The target was polyhydroxyalkanoic acid synthase from Burkholderiales.

Target sequence: MSDVKFSQAHTLGLEKARELAKQWAEDSAKKMGLECKHTEGADQDTITFERMGVNGLMTVTGTSFDLDVKLGMMMKAFKPMIESEIAKNLGRIIDKASGKA

Starting nanobody binder, numbered sequentially along the chain: QVKLQESGGGLVQPGESLTLSCAVSVRISIFYPMGWYRQAPGKQREMVASITRDGDTDYLDSVKGRFTVSRDNTKNTVKLQMNSLKPEDTAIYYCNAMSMRGMYLYDYWGQGTQVTVSS

Predicted complex (target, then binder):
């Protein structure tokens, strides 16, 4: 069961969405001390995020971003802050790239 | 600089009790969760008990009912009361504190204190 979910549609196409996801994932991994693995596919990409107490999976397609995060016992204390930062930061980046700034 | 220092470890017989204490060099109200991890030789470090700033606690299943974590914001300490100790509780016990600012996550760890329960 996910502790944090984020989902947002877009019209960027896979190549552009991949670039945004990579940048966001690298920045987030640095901030949170996560190890991150990006797997590119023909129709979608996946990015996994891992550290003690955090396991995340982002799925990126030509039309959507989907992020699921599972939090360990101590990390659940930060759930509201993590939810807020994902919605604010990732959503803004997607909107800006879509010309909605 | 934030420093965490554990004390109270030692060698005990099965069924005996120990109280671990973690002294923190700054006011602990800045940390949301604090807690205790342990690591036995050749094993992965595992979370044993946690306590939030609001006093909510959680425990590893194998220690529930035997261990109690508490925090004292006025003395800047976190304690782990360990009752009914068993040989499988033998490990180095580490104090941990976490804080977050923005998306930046900060972990702080003590040096550890050895608890040995004779077999």
């Amino acid at each position: 069961m996910s502790d944090v979910k984020f989902s947002q549609a877009h019209t960027l196409g896979l190549e552009k969405a991949r670039e945004l996801a990579k940048q966001w994932a690298e920045d987030s991994a640095k901030k949170m001390g996560l190890e991150c693995k990006h797997t590119e596919g023909a129709d979608q990409d996946t990015i996994t995020f891992e550290r003690m107490g955090v396991n995340g999976l982002m799925t990126v397609t030509g039309t959507s971003f989907d992020l699921d995060v599972k939090l360990g016992m101590m990390m659940k204390a930060f759930k509201p802050m993590i939810e807020s930062e994902i919605a604010k930061n990732l959503g803004r980046i997607i909107d800006k790239a879509s010309g909605k700034a | 600089q934030v420093k965490l220092q554990e004390s109270g470890g030692g060698l005990v017989q099965p069924g005996e009790s120990l109280t671990l204490s973690c002294a923190v060099s700054v006011r602990i109200s800045i940390f949301y969760p604090m807690g205790w991890y342990r690591q036995a030789p050749g094993k992965q470090r595992e979370m044993v008990a946690s306590i939030t700033r609001d006093g909510d606690t959680d425990y590893l299943d194998s220690v529930k009912g035997r261990f109690t974590v508490s925090r004292d914001n006025t003395k800047n300490t976190v304690k782990l009361q360990m009752n009914s100790l068993k040989p499988e509780d033998t490990a180095i016990y580490y104090c941990n504190a976490m804080s977050m600012r923005g998306m930046y996550l900060y972990d702080y760890w003590g040096q550890g204190t050895q608890v040995t329960v004779s077999s």

All structures and effects on binding described here were computed, and none was tested by experiment.

The first mutant carried Met103Gly, in the binder's CDR3 loop, and its predicted binding surpassed that of the starting design. The methionine had rested against the target's Lys31, Met32 and Glu85, which glycine hardly reached. Lost contact did not explain a gain, though glycine's flexible backbone may have let the loop settle more comfortably. This mutant became the running best.

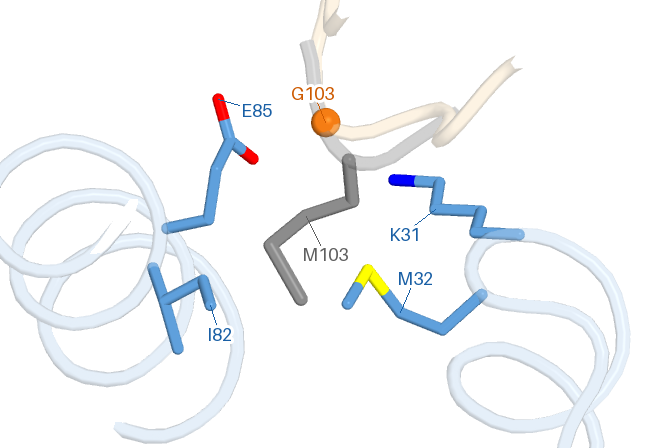
Met103Gly, with the old side chain in gray, the new residue in orange, and target Lys31, Met32, Ile82 and Glu85 in blue. Dashes in these pictures mark polar contacts in a single prediction; the description keeps to bonds found in a majority of the models.

The next mutant combined Gly103Ala and Leu105Asp, both in CDR3, and was expected to bind far more weakly than the running best. Leu105 had made a backbone-to-backbone hydrogen bond with target Lys31 while its side chain lay against target Met32, Arg51, Met75 and Phe78. Now the binder could not be placed reliably. Burying a charge among those mostly greasy residues was a plausible cause, but the two swaps were not separated.

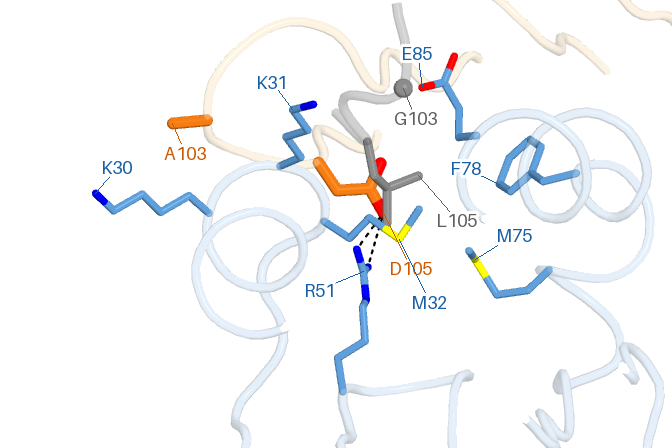
Gly103Ala and Leu105Asp near target Lys31, Met32, Arg51, Met75, Phe78 and Glu85.

Then came Tyr32Met, in CDR1, paired with Leu105Asp, and the computed consequence for complex formation was a large loss. The binder's Tyr32 had leaned on target Phe78 and Met81, and again no dependable arrangement of the complex emerged. Suspicion fell on the aspartate that these two mutants shared.

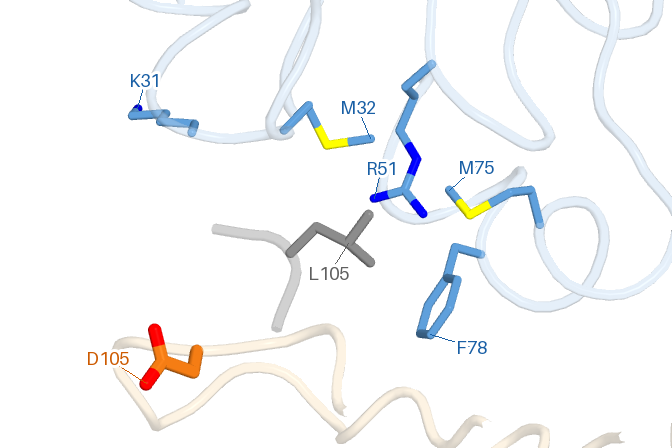
Leu105Asp, laid onto the earlier design's pose, with target Lys31, Met32, Arg51, Met75 and Phe78.

Tyr32Gly in CDR1 was modeled together with Tyr104Arg in CDR3, and the pair appeared to enhance binding. Glycine gave up the tyrosine's contacts with target Phe78 and Met81 and found no lasting partner, while Arg104 lay against target Lys31 as the ring before it had. These contacts did not account for the gain, and neither swap could be credited alone. Both went into the running best.

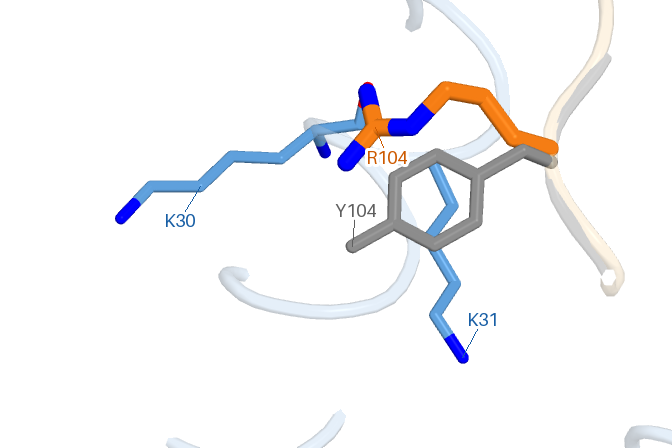
Tyr104Arg beside target Lys30 and Lys31.

After Asp107Glu, in CDR3, predicted binding improved. Both acids formed a salt bridge with target Arg51, but glutamate is one methylene longer and perhaps reached it more easily. Elsewhere, binder Met100 picked up target Ile82, and binder Trp109 let go of target Met52. The glutamate was carried forward.

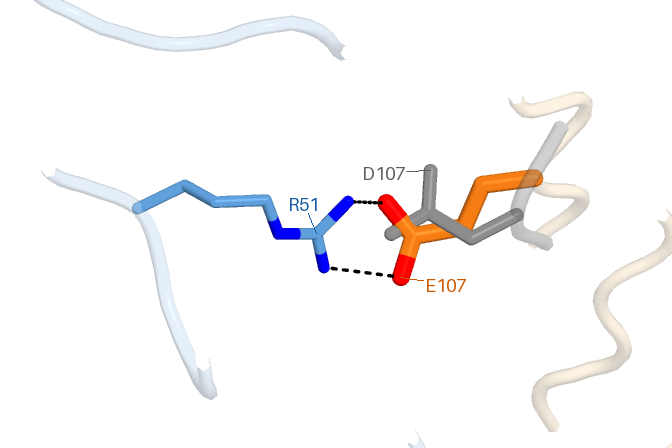
Asp107Glu with target Arg51.

The Leu105Tyr mutant was predicted to lose a great deal of affinity. Where leucine had held its backbone bond to target Lys31 and nestled among target Met32, Arg51, Met75 and Phe78, tyrosine gave no trustworthy placement of the binder. A rigid ring with a polar tip presumably did not fit the space that leucine filled, and leucine stayed.

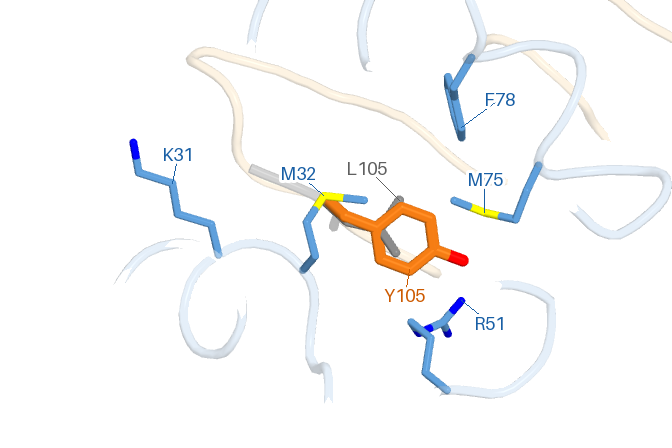
Leu105Tyr among target Lys31, Met32, Arg51, Met75 and Phe78.

With Pro33Ala, in CDR1, computed binding surpassed that of the running best. Proline had touched target Met74, Ala77 and Phe78, and alanine kept Met74 and Phe78 while dropping Ala77. A small nonpolar side chain seemed sufficient against this helical patch, and removing the proline ring may have relaxed the loop. Ala33 joined the running best.

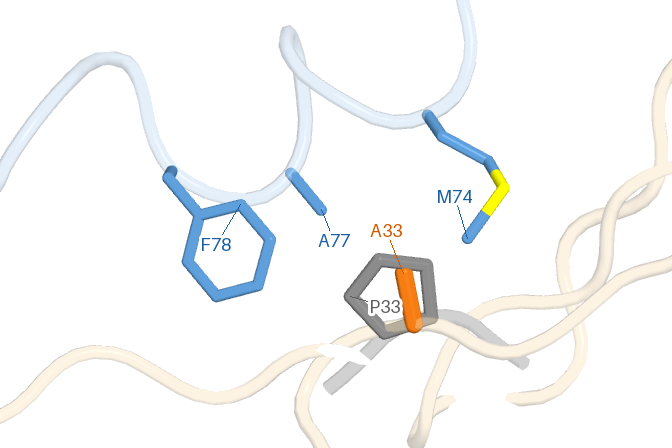
Pro33Ala facing target Met74, Ala77 and Phe78.

A mutant with Tyr59Met in CDR2 and Leu105Trp in CDR3 was expected to show much weaker binding than the running best. Position 59 only grazed target Met73 with either residue. Tryptophan kept target Met32 and Met75 and reached Ile82, but lost Arg51 and the backbone bond to Lys31. Binder Arg45 also parted from target Met52, and binder Met100 from target Met32. The bulky indole probably displaced the loop, although it was never tested alone.

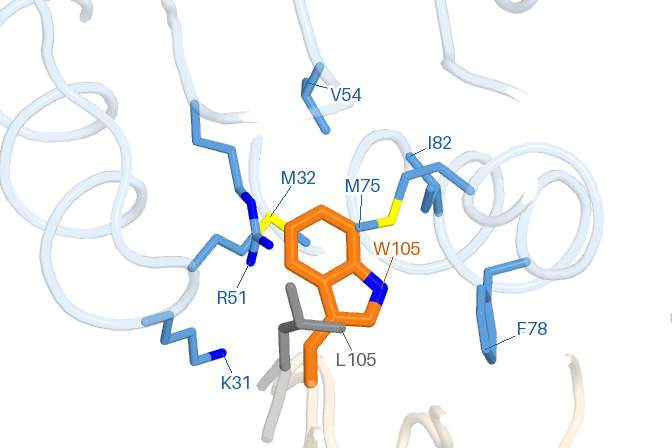
Leu105Trp with target Lys31, Met32, Arg51, Val54, Met75, Phe78 and Ile82.

For Ser50Leu, in CDR2, the modeled consequence was a loss of binding. Leucine met target Met73 and Met74 just as serine had, while binder Leu105 slipped off target Arg51. A greasy side chain beside methionines might sound attractive, but it found no new partner, and its bulk may have nudged the binder aside. Serine was retained.

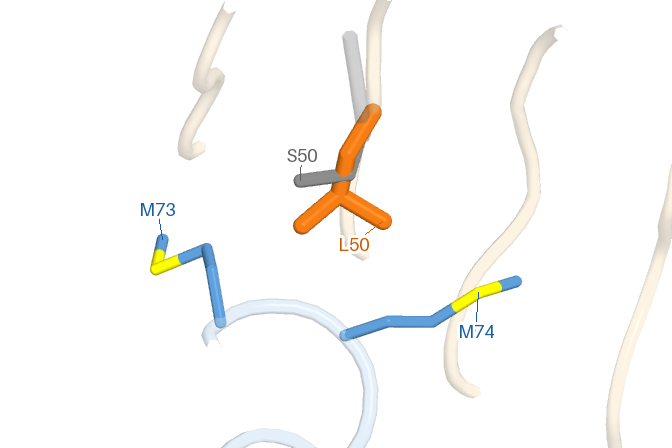
Ser50Leu next to target Met73 and Met74.

Back in CDR3, Leu105Val was modeled, and it appeared to impair binding. Valine preserved the backbone bond to target Lys31 and the contact with target Met32, but no longer touched Arg51 or Met75. Binder Met100 also lost target Met32. Being hydrophobic was apparently not enough when the side chain was shorter.

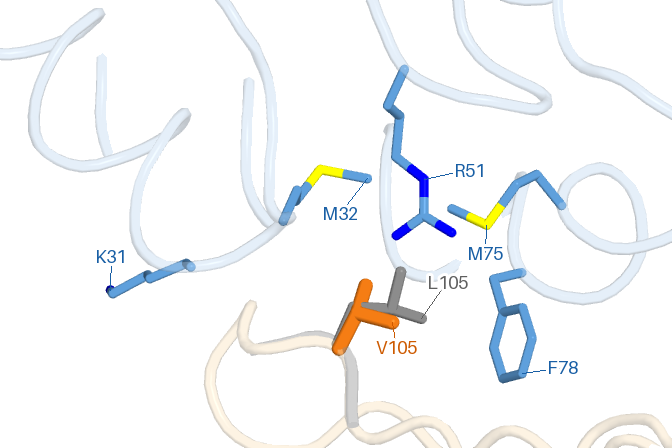
Leu105Val amid target Lys31, Met32, Arg51, Met75 and Phe78.

After Leu105Ile, predicted binding was reduced relative to the running best. Isoleucine held the backbone bond and target Met32 and Met75, but missed Arg51, and binder Met100 again lost target Met32. Isoleucine is the same size as leucine but branches nearer the backbone, as valine does, so the site seemed to be selecting for shape.

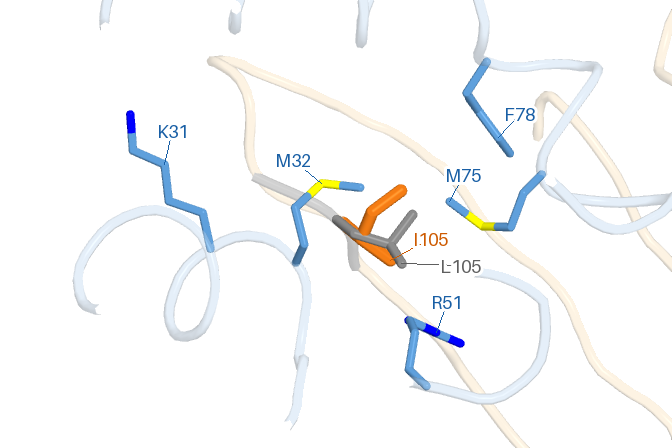
Leu105Ile with target Lys31, Met32, Arg51, Met75 and Phe78.

The Leu105Asn mutant was computed to lose affinity heavily. The backbone bond to target Lys31 survived, as did the contact with target Met32, but Arg51 and Met75 were gone. Asparagine roughly shares leucine's outline, yet its amide needs hydrogen-bond partners that methionines supply poorly. The position evidently called for nonpolar character as well as shape.

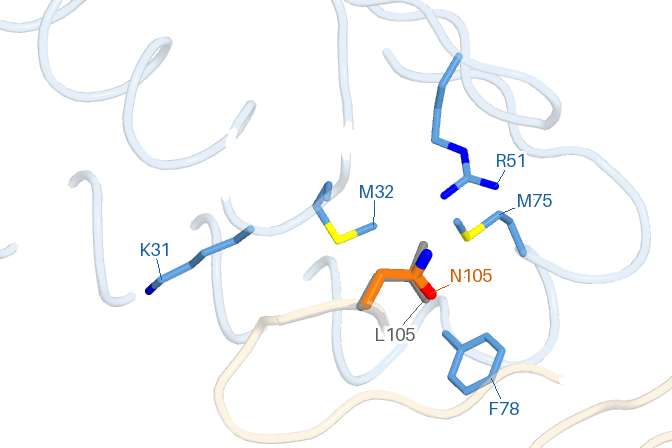
Leu105Asn near target Lys31, Met32, Arg51, Met75 and Phe78.

With Met100Trp, in CDR3, predicted binding resembled that of the running best. Tryptophan covered target Met32, Phe78, Met81 and Ile82, as methionine had, and extended to Glu85, while binder Leu105 lost target Arg51. This patch seemed to have room for a large ring without rewarding it, and the swap was not kept.

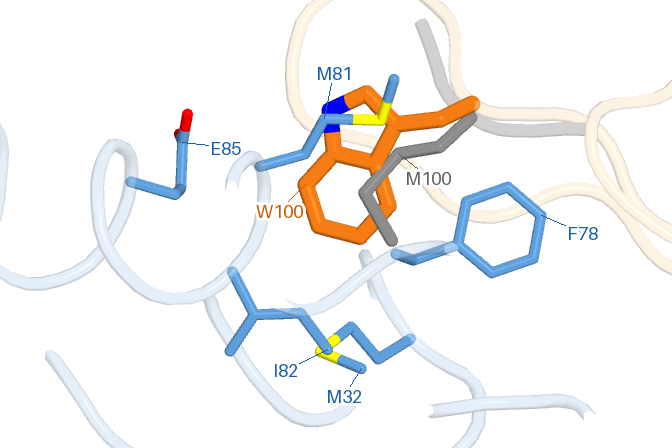
Met100Trp against target Met32, Phe78, Met81, Ile82 and Glu85.

The Thr52Leu mutant, altered in CDR2, was expected to bind on par with the running best. Threonine had only brushed target Ala77, and leucine settled against it. Covering so small a side chain presumably added little, and threonine remained.

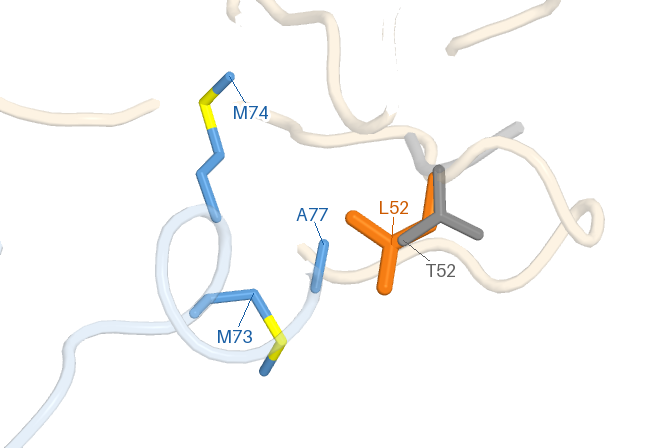
Thr52Leu beside target Met73, Met74 and Ala77.

For Glu107His, in CDR3, the predicted effect on complex formation was a large loss. The salt bridge to target Arg51 vanished, leaving histidine in faint contact with target Met52. Binder Arg45 lost target Met52 and binder Leu105 lost target Arg51, although binder Thr52 gained target Ala77. Both acids had bridged to the arginine and the mostly neutral histidine did not, which suggested that the negative charge mattered.

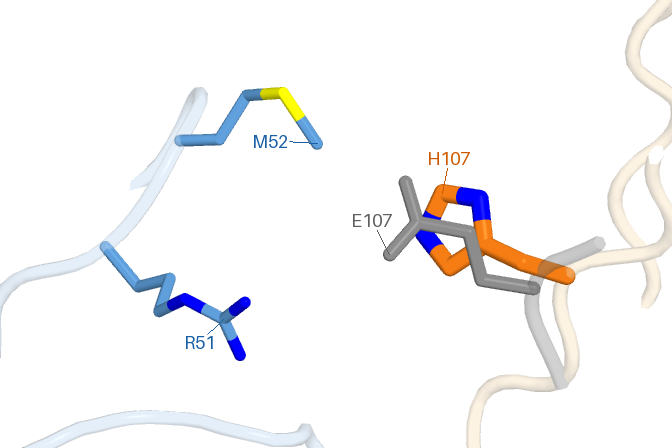
Glu107His with target Arg51 and Met52.

When Gly102Phe, also in CDR3, was modeled, it appeared to leave binding unaffected. Like glycine, phenylalanine merely skimmed target Lys31 and Glu85. The ring probably found little surface to bury, and the running best stood.

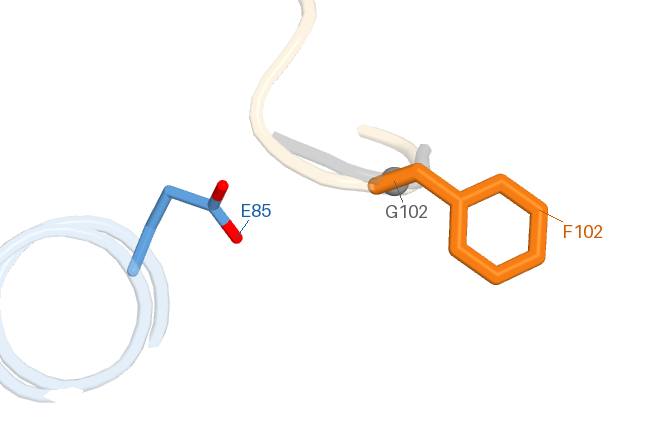
Gly102Phe near target Glu85.

After Gly32Leu in CDR1 and Asn96Ser in CDR3, computed binding was about unchanged. Leucine turned glycine's marginal approach to target Ala77 and Phe78 into full contact and added Met81. Serine largely withdrew from target Met74, where asparagine had rested, and binder Leu105 lost target Arg51. The swaps may have canceled out, or each may have mattered little. Neither was carried forward.

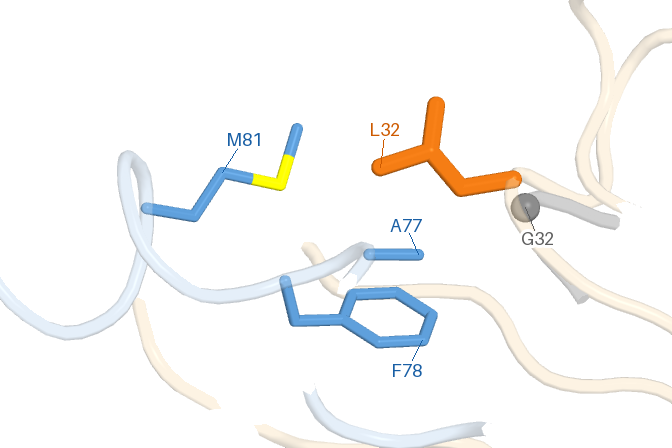
Gly32Leu facing target Ala77, Phe78 and Met81.

The Met100Phe mutant was predicted to keep roughly the affinity of the running best. The ring took over methionine's contacts with target Met32, Phe78, Met81 and Ile82, and binder Leu105 once more lost target Arg51, a contact that by itself seemed dispensable. As with tryptophan, one large hydrophobic side chain appeared to serve as well as another, and methionine stayed.

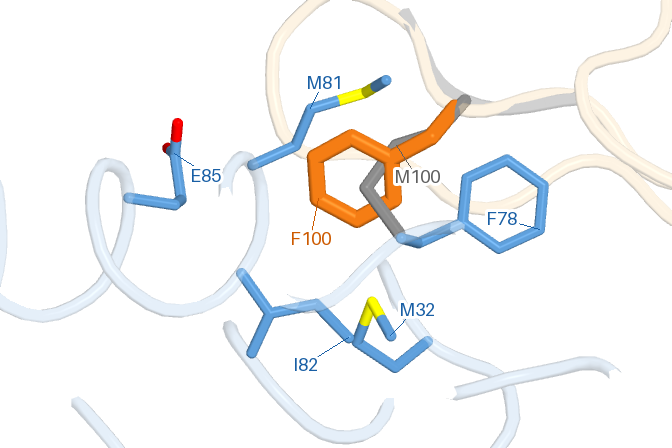
Met100Phe with target Met32, Phe78, Met81, Ile82 and Glu85.

With Met98Tyr, in CDR3, modeled binding trailed that of the running best. Tyrosine retained target Met74, Met75 and Phe78 and added Met52. Binder Leu105 and Glu107 also moved onto target Met52, while the binder's framework residues Tyr37 and Arg45 lost it, and the backbone bond from Leu105 switched from target Lys31 to target Met32. The stiff ring seemed to force a rearrangement that cost more than its new contacts repaid.

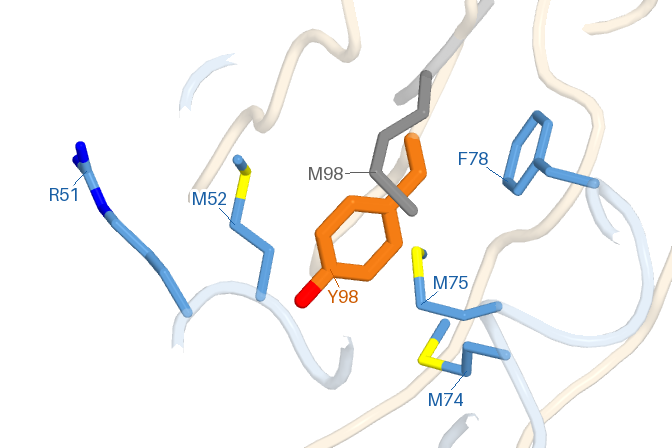
Met98Tyr among target Arg51, Met52, Met74, Met75 and Phe78.

The best design overall therefore carried Tyr32Gly, Pro33Ala, Met103Gly, Tyr104Arg and Asp107Glu, and it was predicted to bind far better than the starting nanobody, through a confidently modeled interface.

Its sequence: QVKLQESGGGLVQPGESLTLSCAVSVRISIFGAMGWYRQAPGKQREMVASITRDGDTDYLDSVKGRFTVSRDNTKNTVKLQMNSLKPEDTAIYYCNAMSMRGGRLYEYWGQGTQVTVSS

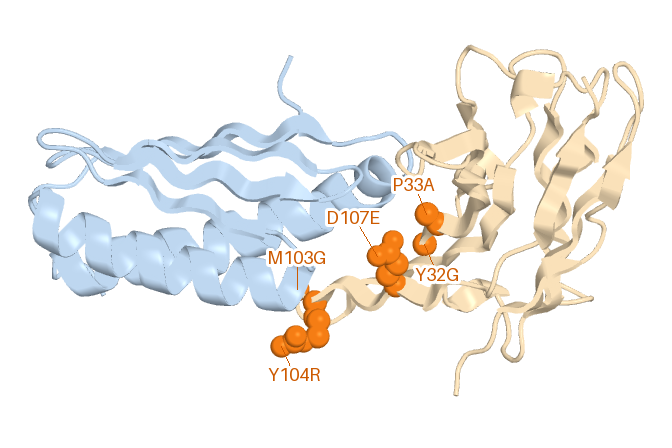
The whole final complex, with the target in pale blue, the binder in pale orange and the side chains that differ from the start as orange spheres.

So what did this target want? The predictions favored well-fitted nonpolar side chains on its methionine-rich surface, together with an acid at binder position 107, preferably glutamate, to pair with target Arg51. They favored leucine at binder position 105, bonded through its backbone to target Lys31 and tucked against target Met32 and Met75. Flexible methionine was preferred to tyrosine at binder position 98, over target Met74, Met75 and Phe78, whereas position 100 accepted methionine, phenylalanine or tryptophan. The binder's Tyr37, Arg45, Met47, Ser50, Asp58 and Asn96 completed the cover over target Met52, Met73 and Met74.

Nearby, the predictions favored small residues, with alanine at binder position 33 and glycine at 103, while Gly32 and Arg104 were supported only as a pair. They argued against rings or polar groups at 105 and, less severely, against valine or isoleucine there. They also disfavored removing the charge at 107 or enlarging Ser50 to leucine. Extra bulk at 52 or 102 earned nothing, and touching more of the target was no guarantee of better predicted binding.